# Fitting a minibinder to the N-terminal helix of PrtN

A short helix with exposed nonpolar side chains poses a problem in both shape and chemistry. A binder has to cover the greasy surface without crowding it, while accommodating the backbone groups and polar side chains at its edges. Here the helix lies at the N-terminus of the pyocin activator protein PrtN from Comamonadaceae, and the binder is a helical miniprotein of 93 residues.

Target sequence: MSHTHFALLAKFGDVNIPLEKICKDFFGMEPKKANERACLQDLPVPAYKLGGQRSPWLVDAKKLADYIDLKKKEAENDWLKMRA

Starting binder: SEEPTEAENEEAREIARELRREARELALLVLRHFPGDAEIFEEAGELFLAILSLAGIVRVNPEEAGQFRGELREKRREVRRQRRKVEALAAAQ

Here is the predicted structure of the unmutated complex.
């Protein structure tokens, strides 16, 4: 497993991560907007509920890690391009 | 004879909570001392995922959790063994 996936598991202690705990830091949006985007499936990773409509929105730790690693790789590529 | 008692169910639920805490503590130790060691990450990560899967089964089946006591105790032995290995490796640095 990737370093990012491992770190997310350690931080949250679960494979299901509440969207409200990560939406600001990883998606730049407050929970109310993140929930609206989750309902439309318009977040960078899939969101889901394991209970009824009142249950929290969740994201998968592996898919979130893959997204973070993709953004890191894109940033590294941009950083390398700026070095001459 | 095959159904667990409530006392056995309570024991299983307690071990599952303990396992989740101990697995997280192990992961934090690995991140602190071996942040770039792919082999240790793979071993600890596989154990962590197995523990989360088993604890998840116990969480959704709390009244039948006692049937998983053997598996829970085995995972507890595994995480404690792995922790001793990680601590020994960290001490050798």

All structures and binding effects described here are computed predictions, and none is an experimental measurement. Each step makes one mutation in the binder and compares the variant with the running best, which at first is the starting design.

## Step 1: p.Glu22Ile

Q: Binder Glu22, in helix 1, has no lasting contact with the target. Is the p.Glu22Ile variant predicted to bind more tightly than the running best?

A: No, about as tightly, so the mutation is not kept. Isoleucine also stays clear of the target, which probably explains why losing the charge matters little.

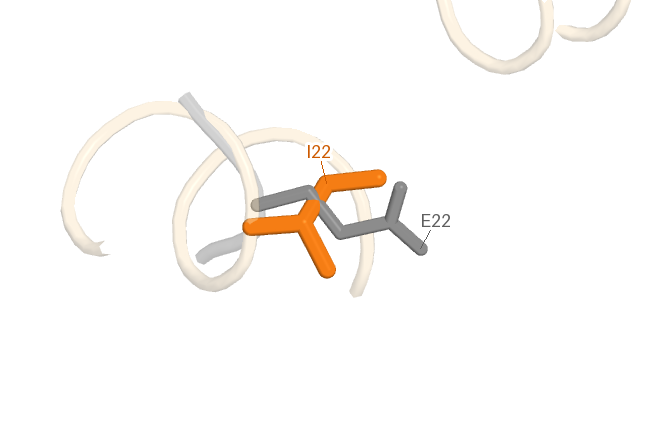
The p.Glu22Ile site, with the old side chain gray and the new one orange; target residues, blue in these close-ups, are too distant to appear here. Throughout, dashed lines are the polar contacts of just the one model drawn; the text goes by what most predictions agree on, which may be fewer bonds.

## Step 2: p.Ala27Val

Q: Binder Ala27, in helix 1, rests against target Phe6 and Ala10. Would you expect p.Ala27Val to improve, impair or maintain binding?

A: It likely impairs binding in the model, and alanine stays. The variant cannot be placed reliably on the target. A reasonable inference is that valine's extra methyl groups do not fit where the helices approach closely.

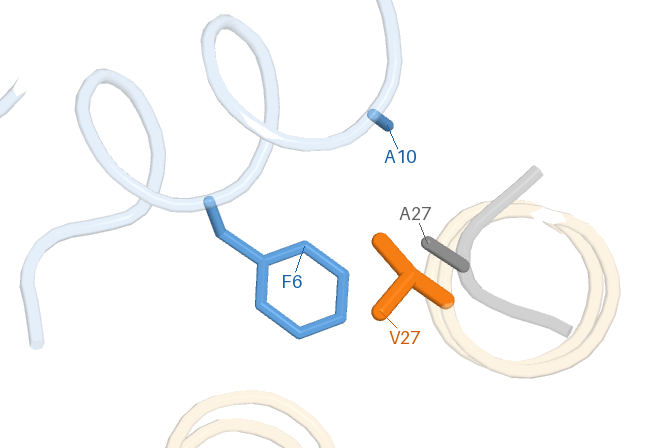
The p.Ala27Val site with target Phe6 and Ala10.

## Step 3: p.Leu28Pro

Q: Binder Leu28, in helix 1, only grazes target Ala10. Should p.Leu28Pro be avoided?

A: Not necessarily; it is predicted to be neutral, though it is not kept. Pro28 has no stable target contact. Binder Arg20 loses its salt bridge to target Asp14, while binder Arg20, Phe48 and Leu52 gain packing against target Gly13, Phe6 and Leu9, respectively. Proline usually strains a helix, but these shifts may offset the cost.

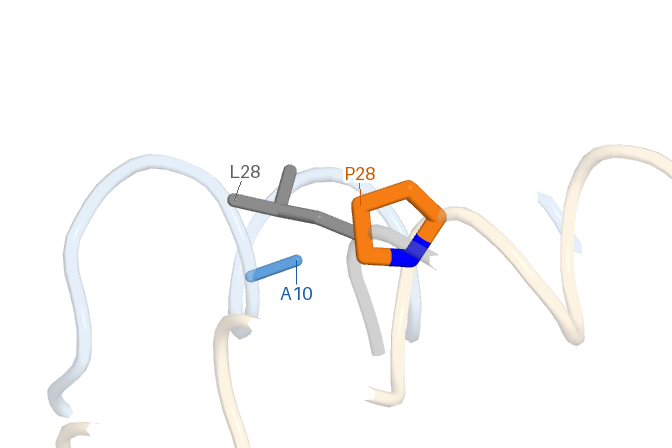
The p.Leu28Pro site with target Ala10.

## Step 4: p.Arg24Tyr

Q: Binder Arg24, in helix 1, hydrogen-bonds to the backbone of target Ala10 and Lys11. How does p.Arg24Tyr compare with the running best?

A: It is predicted to underperform and is set aside. No dependable binding arrangement emerges. Backbone carbonyls at a helix end welcome hydrogen-bond donors, and a rigid tyrosine ring probably cannot bring its hydroxyl to them.

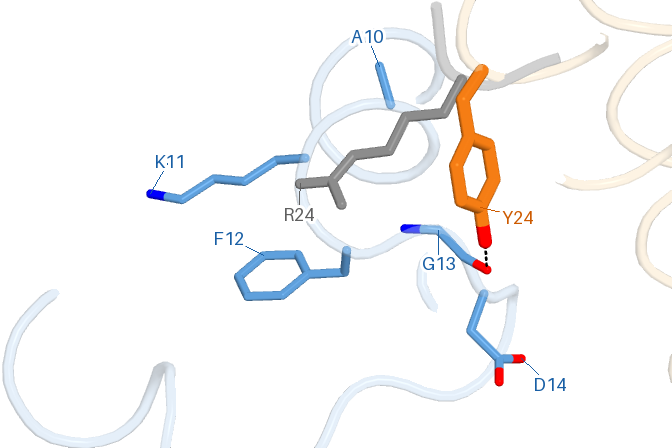
The p.Arg24Tyr site with target residues Ala10 through Asp14.

## Step 5: p.Phe48Trp

Q: Binder Phe48, in helix 2, lies against target Leu9 and Ala10. What is your verdict on p.Phe48Trp: tighter, looser or the same predicted binding?

A: Looser, by the prediction, so phenylalanine remains. The model is unsure where this variant sits. Tryptophan is still aromatic, but its fused rings may be too broad for the space.

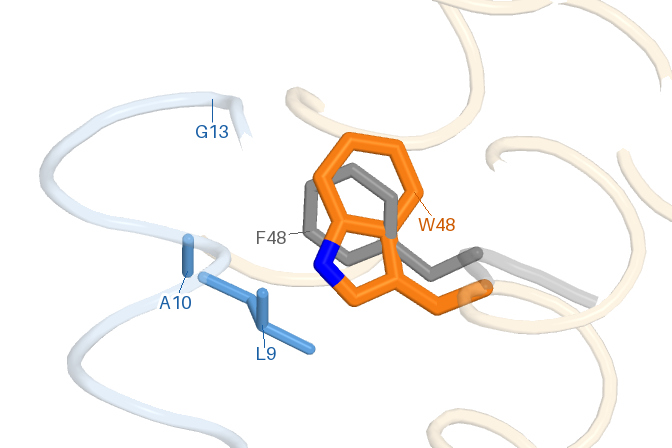
The p.Phe48Trp site with target Leu9, Ala10 and Gly13.

## Step 6: p.Leu52Glu

Q: Binder Leu52, in helix 2, touches Gly13 and Asp14 in a target loop. Is the p.Leu52Glu variant predicted to bind more tightly than the running best?

A: No, about as tightly, and leucine stays. Glu52 meets target Val15 but brings its negative charge near that of Asp14. Binder Arg24 gains contact with target Gly13, while binder Leu49 loses target Leu9. Gains and penalties may roughly cancel.

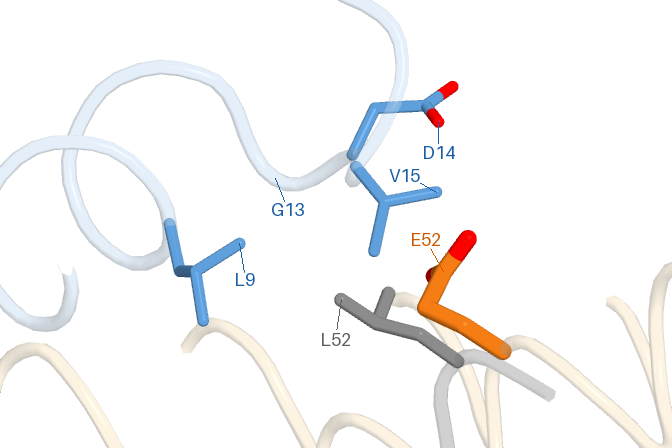
The p.Leu52Glu site with target Leu9, Gly13, Asp14 and Val15.

## Step 7: p.Arg24Phe

Q: Binder Arg24 still bonds to the target backbone at Ala10 and Lys11. Would you expect p.Arg24Phe to improve, impair or maintain binding?

A: It is predicted to impair binding and is dropped. As with tyrosine, the modelled complex is uncertain. Phenylalanine has no side-chain donor at all, which supports the idea that this position needs a well-placed polar group.

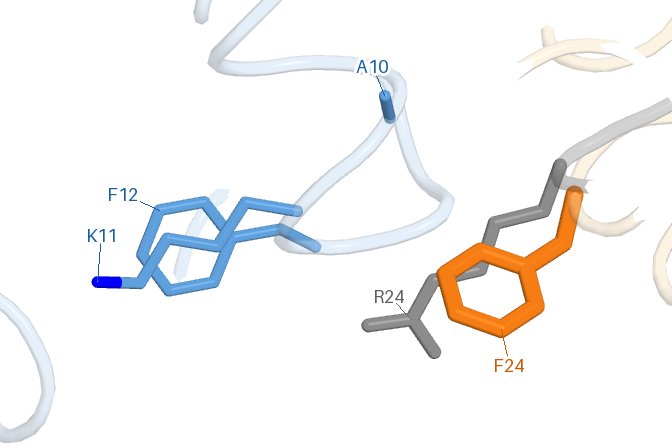
The p.Arg24Phe site with target Ala10, Lys11 and Phe12.

## Step 8: p.Ala88Glu

Q: Binder Ala88, in helix 3, makes no persistent contact with the target. Should p.Ala88Glu be avoided?

A: Not necessarily; the computed effect is neutral, and the running best is unchanged. Glu88 does not engage the target either, so its charge probably has little influence on the interface.

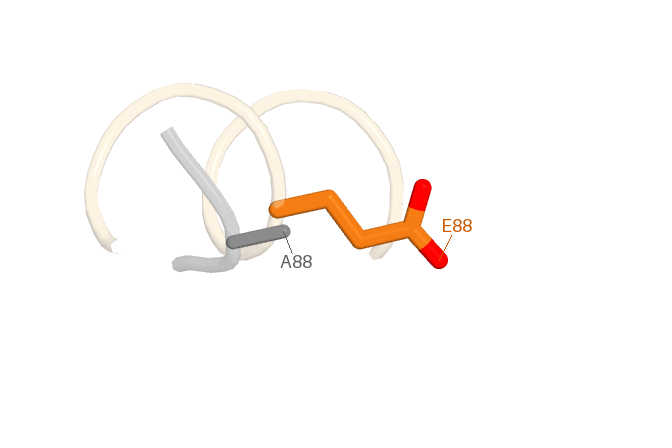
The p.Ala88Glu site, with no target residue near enough to draw.

## Step 9: p.Gly45Leu

Q: Binder Gly45, in helix 2, lightly brushes target Met1 and Phe6. How does p.Gly45Leu compare with the running best?

A: It is predicted to underperform by a wide margin, so glycine stays. The model finds no convincing way to seat the variant. Glycine probably leaves room that the target needs, so a position with little contact can still matter greatly.

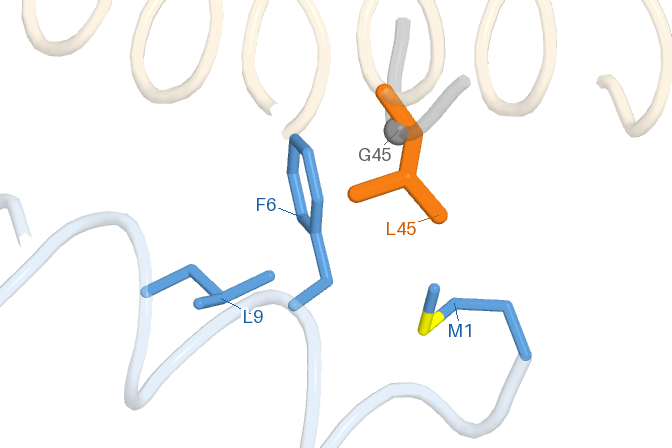
The p.Gly45Leu site with target Met1, Phe6 and Leu9.

## Step 10: p.Ala44Ile

Q: Binder Ala44, in helix 2, touches target Phe6. What is your verdict on p.Ala44Ile: tighter, looser or the same predicted binding?

A: Much tighter in the model, and the variant becomes the running best. Ile44 has the same partner, target Phe6. The larger nonpolar side chain probably fills space beside the ring that alanine leaves empty, improving an existing contact.

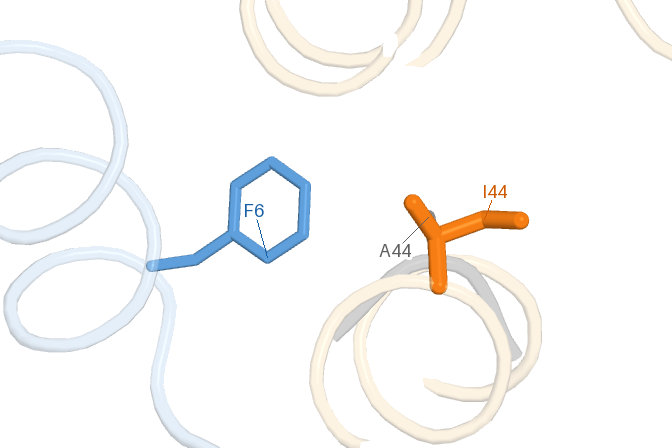
The p.Ala44Ile site with target Phe6.

## Step 11: p.Phe48Tyr

Q: With Ile44 in place, binder Phe48 leans on target Leu9. Is the p.Phe48Tyr variant predicted to bind more tightly than the running best?

A: No, about as tightly, and it is not carried forward. Tyr48 keeps the packing and hydrogen-bonds to the backbone of target Leu9, while binder Arg59 gains a salt bridge to target Asp14. These polar interactions may only repay the cost of displacing water.

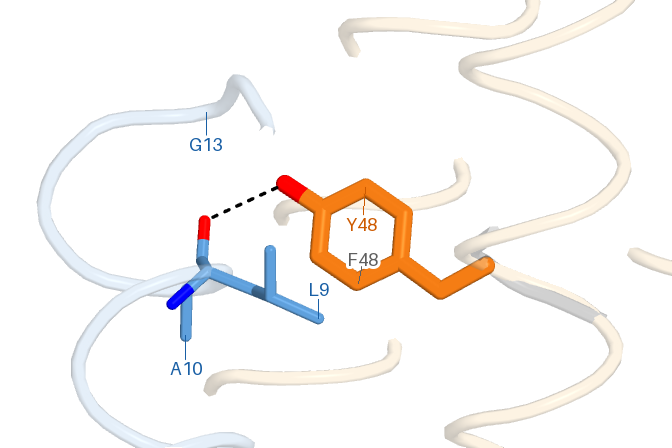
The p.Phe48Tyr site with target Leu9, Ala10 and Gly13.

## Step 12: p.Phe48Ile

Q: Binder Phe48 therefore remains against target Leu9. Should p.Phe48Ile be avoided?

A: Yes, predicted binding drops, and phenylalanine is retained. Ile48 touches target Phe6 and Leu9. Binder Leu31 gains target His3, binder Leu52 gains target Leu9, and binder Arg59 forms a salt bridge with target Asp14. These added contacts do not explain the loss, but a flat ring may fit better than a branched chain.

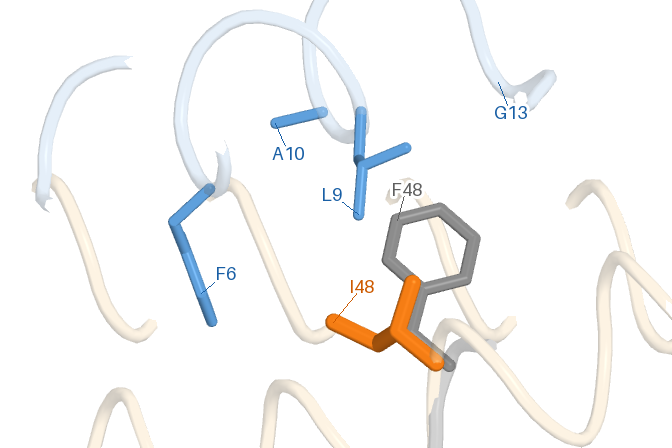
The p.Phe48Ile site with target Phe6, Leu9, Ala10 and Gly13.

## Step 13: p.Arg24Gln

Q: Binder Arg24 continues to hydrogen-bond to the backbone of target Ala10 and Lys11. Would you expect p.Arg24Gln to improve, impair or maintain binding?

A: It is predicted to improve binding, and Gln24 joins Ile44 in the running best. Glutamine preserves the backbone bonds, and both it and binder Phe48 now lie against target Gly13. Its flexible, compact amide probably supplies the bonding that the aromatic replacements cannot, while fitting more snugly than arginine.

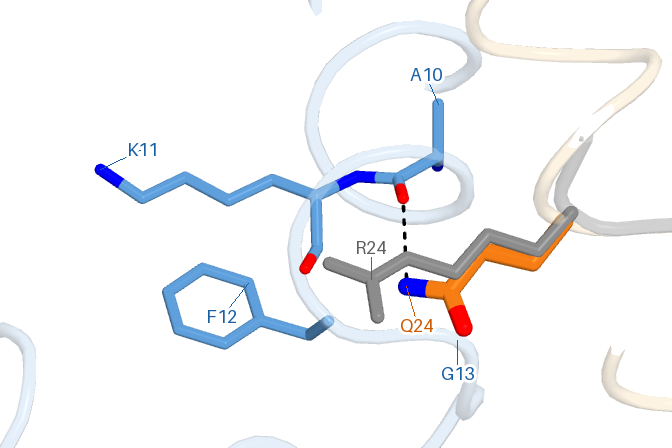
The p.Arg24Gln site with target Ala10, Lys11, Phe12 and Gly13.

## Step 14: p.Leu52Met

Q: Binder Leu52 sits against target Gly13 and Asp14. How does p.Leu52Met compare with the running best?

A: It is predicted to underperform and is not kept. Met52 only skims target Gly13, and binder Leu49 loses its contact with target Leu9. Methionine is also nonpolar, but its unbranched chain seems to settle less well against this loop.

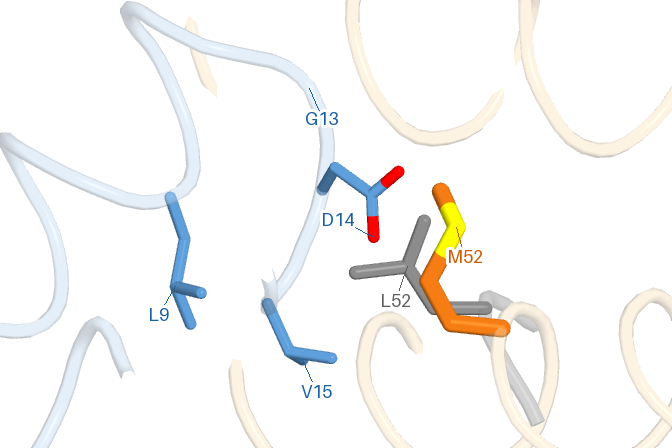
The p.Leu52Met site with target Leu9, Gly13, Asp14 and Val15.

## Step 15: p.Leu31Met

Q: Binder Leu31, in helix 1, covers target Phe6 and Ala7. What is your verdict on p.Leu31Met: tighter, looser or the same predicted binding?

A: About the same in the model, so leucine stays. Met31 keeps those partners and also reaches target His3. The added contact may be balanced by the cost of holding a more flexible side chain still.

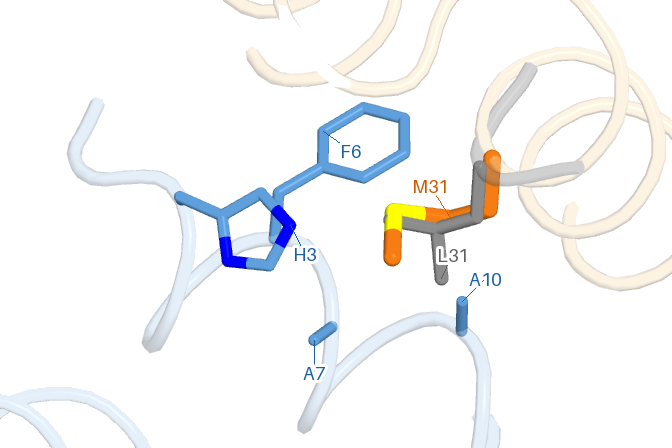
The p.Leu31Met site with target His3, Phe6, Ala7 and Ala10.

## Step 16: p.Val30Phe

Q: Binder Val30, in helix 1, contacts target Phe6. Is the p.Val30Phe variant predicted to bind more tightly than the running best?

A: No, far less tightly in the model, and valine remains. Phe30 still meets target Phe6, but its surroundings shift. Binder Glu42 loses its hydrogen bond to the target Met1 backbone, binder Leu31 loses target Ala7, and binder Phe48 trades target Gly13 for Ala10. Binder Phe41 and Leu52 gain target Met1 and Leu9, respectively. The bulky ring probably pushes the target helix out of its preferred position.

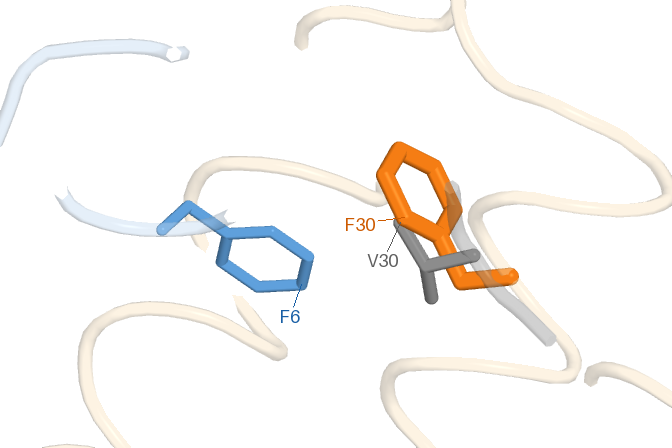
The p.Val30Phe site with target Phe6.

## Step 17: p.Phe41Glu

Q: Binder Phe41, in helix 2, presses against target His3 and Phe6 in the running best. Should p.Phe41Glu be avoided?

A: No, it boosts predicted binding, and Glu41 is carried forward with Gln24 and Ile44. Glutamate retains the packing and adds a hydrogen bond to target His3. Its methylene groups probably provide enough nonpolar surface, while its carboxylate gives the histidine a polar partner.

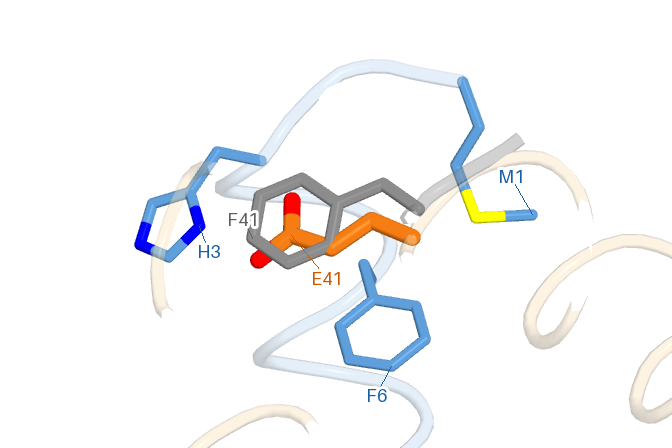
The p.Phe41Glu site with target Met1, His3 and Phe6.

## Step 18: p.Leu52Phe

Q: Binder Leu52 now rests on target Asp14. How does p.Leu52Phe compare with the running best?

A: It is predicted to underperform badly and is discarded. Phe52 spreads across target Leu9, Gly13, Asp14 and Val15, while binder Phe48 leaves target Gly13 and gains Phe6. The broader contact does not itself explain the drop; the ring may crowd the loop or displace binder Phe48.

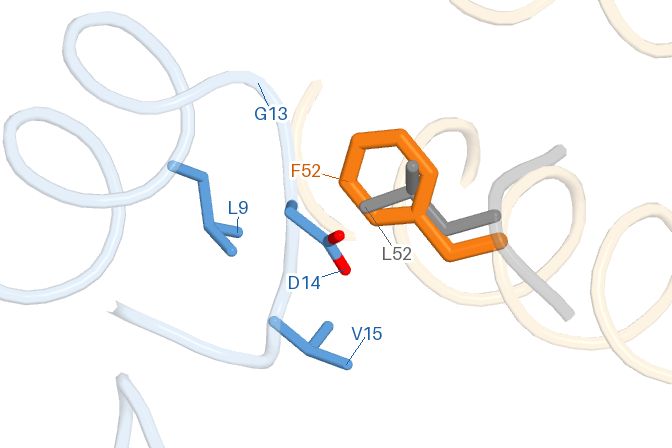
The p.Leu52Phe site with target Leu9, Gly13, Asp14 and Val15.

## Step 19: p.Phe48Ile

Q: With Gln24 and Glu41 also present, binder Phe48 touches target Leu9 and Gly13. What is your verdict on p.Phe48Ile in this setting: tighter, looser or the same predicted binding?

A: Looser again in the model, so phenylalanine stays. Ile48 contacts target Phe6 and Leu9 but not Gly13. Binder Leu49 gains target His5, and binder Arg59 forms a salt bridge with target Asp14. A loss in both backgrounds suggests that the ring's shape matters.

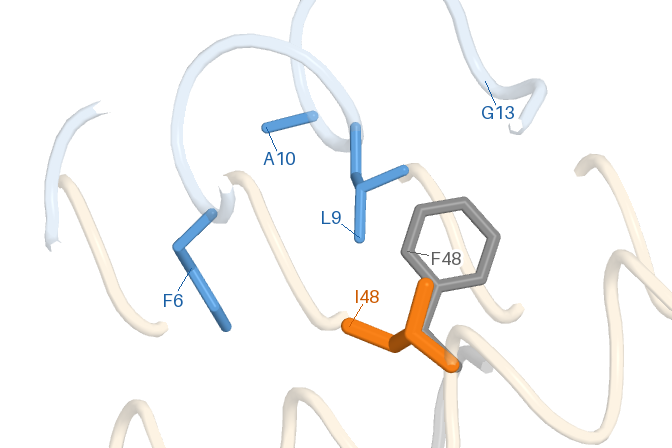
The p.Phe48Ile site with target Phe6, Leu9, Ala10 and Gly13.

## The resulting design: p.Arg24Gln, p.Phe41Glu and p.Ala44Ile

The best design of the series carries these three mutations. It is predicted to bind far better than the starting design, and its interface is modelled with confidence.

Final binder: SEEPTEAENEEAREIARELRREAQELALLVLRHFPGDAEIEEEIGELFLAILSLAGIVRVNPEEAGQFRGELREKRREVRRQRRKVEALAAAQ

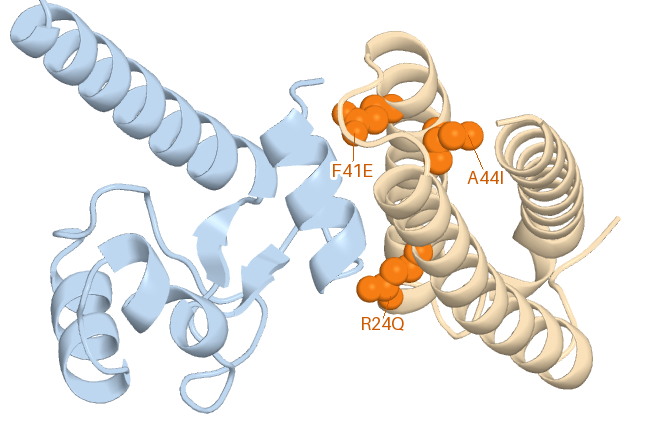
The whole final complex, with the target pale blue, the binder pale orange and the side chains that differ from the start as orange spheres.

## What this target wants from a binder

The predictions favor a closely fitted nonpolar surface around target Phe6, formed by binder Ala27, Val30, Leu31 and Ile44. Size has to be judged position by position. Isoleucine at 44 gives the one large gain, whereas added bulk at 27, 30 or 45 is unfavorable. Position 31 accepts leucine or methionine.

Beside target Leu9, they favor a single aromatic ring at binder position 48, phenylalanine or tyrosine, with binder Leu49 covering target Met1 and Leu9. At binder position 52, leucine suits the target loop and glutamate is tolerated.

At the ends of the target helix, they favor well-placed polar groups. Binder Gln24 bonds to the backbone of target Ala10 and Lys11, and binder Glu41 bonds to target His3. The final model also pairs binder Arg20 with target Gly13 and Asp14, binder Glu42 with the target Met1 backbone, and the binder Gly36 backbone with target His3, although no step mutates those binder positions.

Besides crowding around target Phe6, the predictions argue against phenylalanine or tyrosine at binder position 24, tryptophan or isoleucine at 48, and methionine or especially phenylalanine at 52. Several of these variants add contacts and still fare worse, so a side chain's fit appears to be a better guide than how many residues it touches.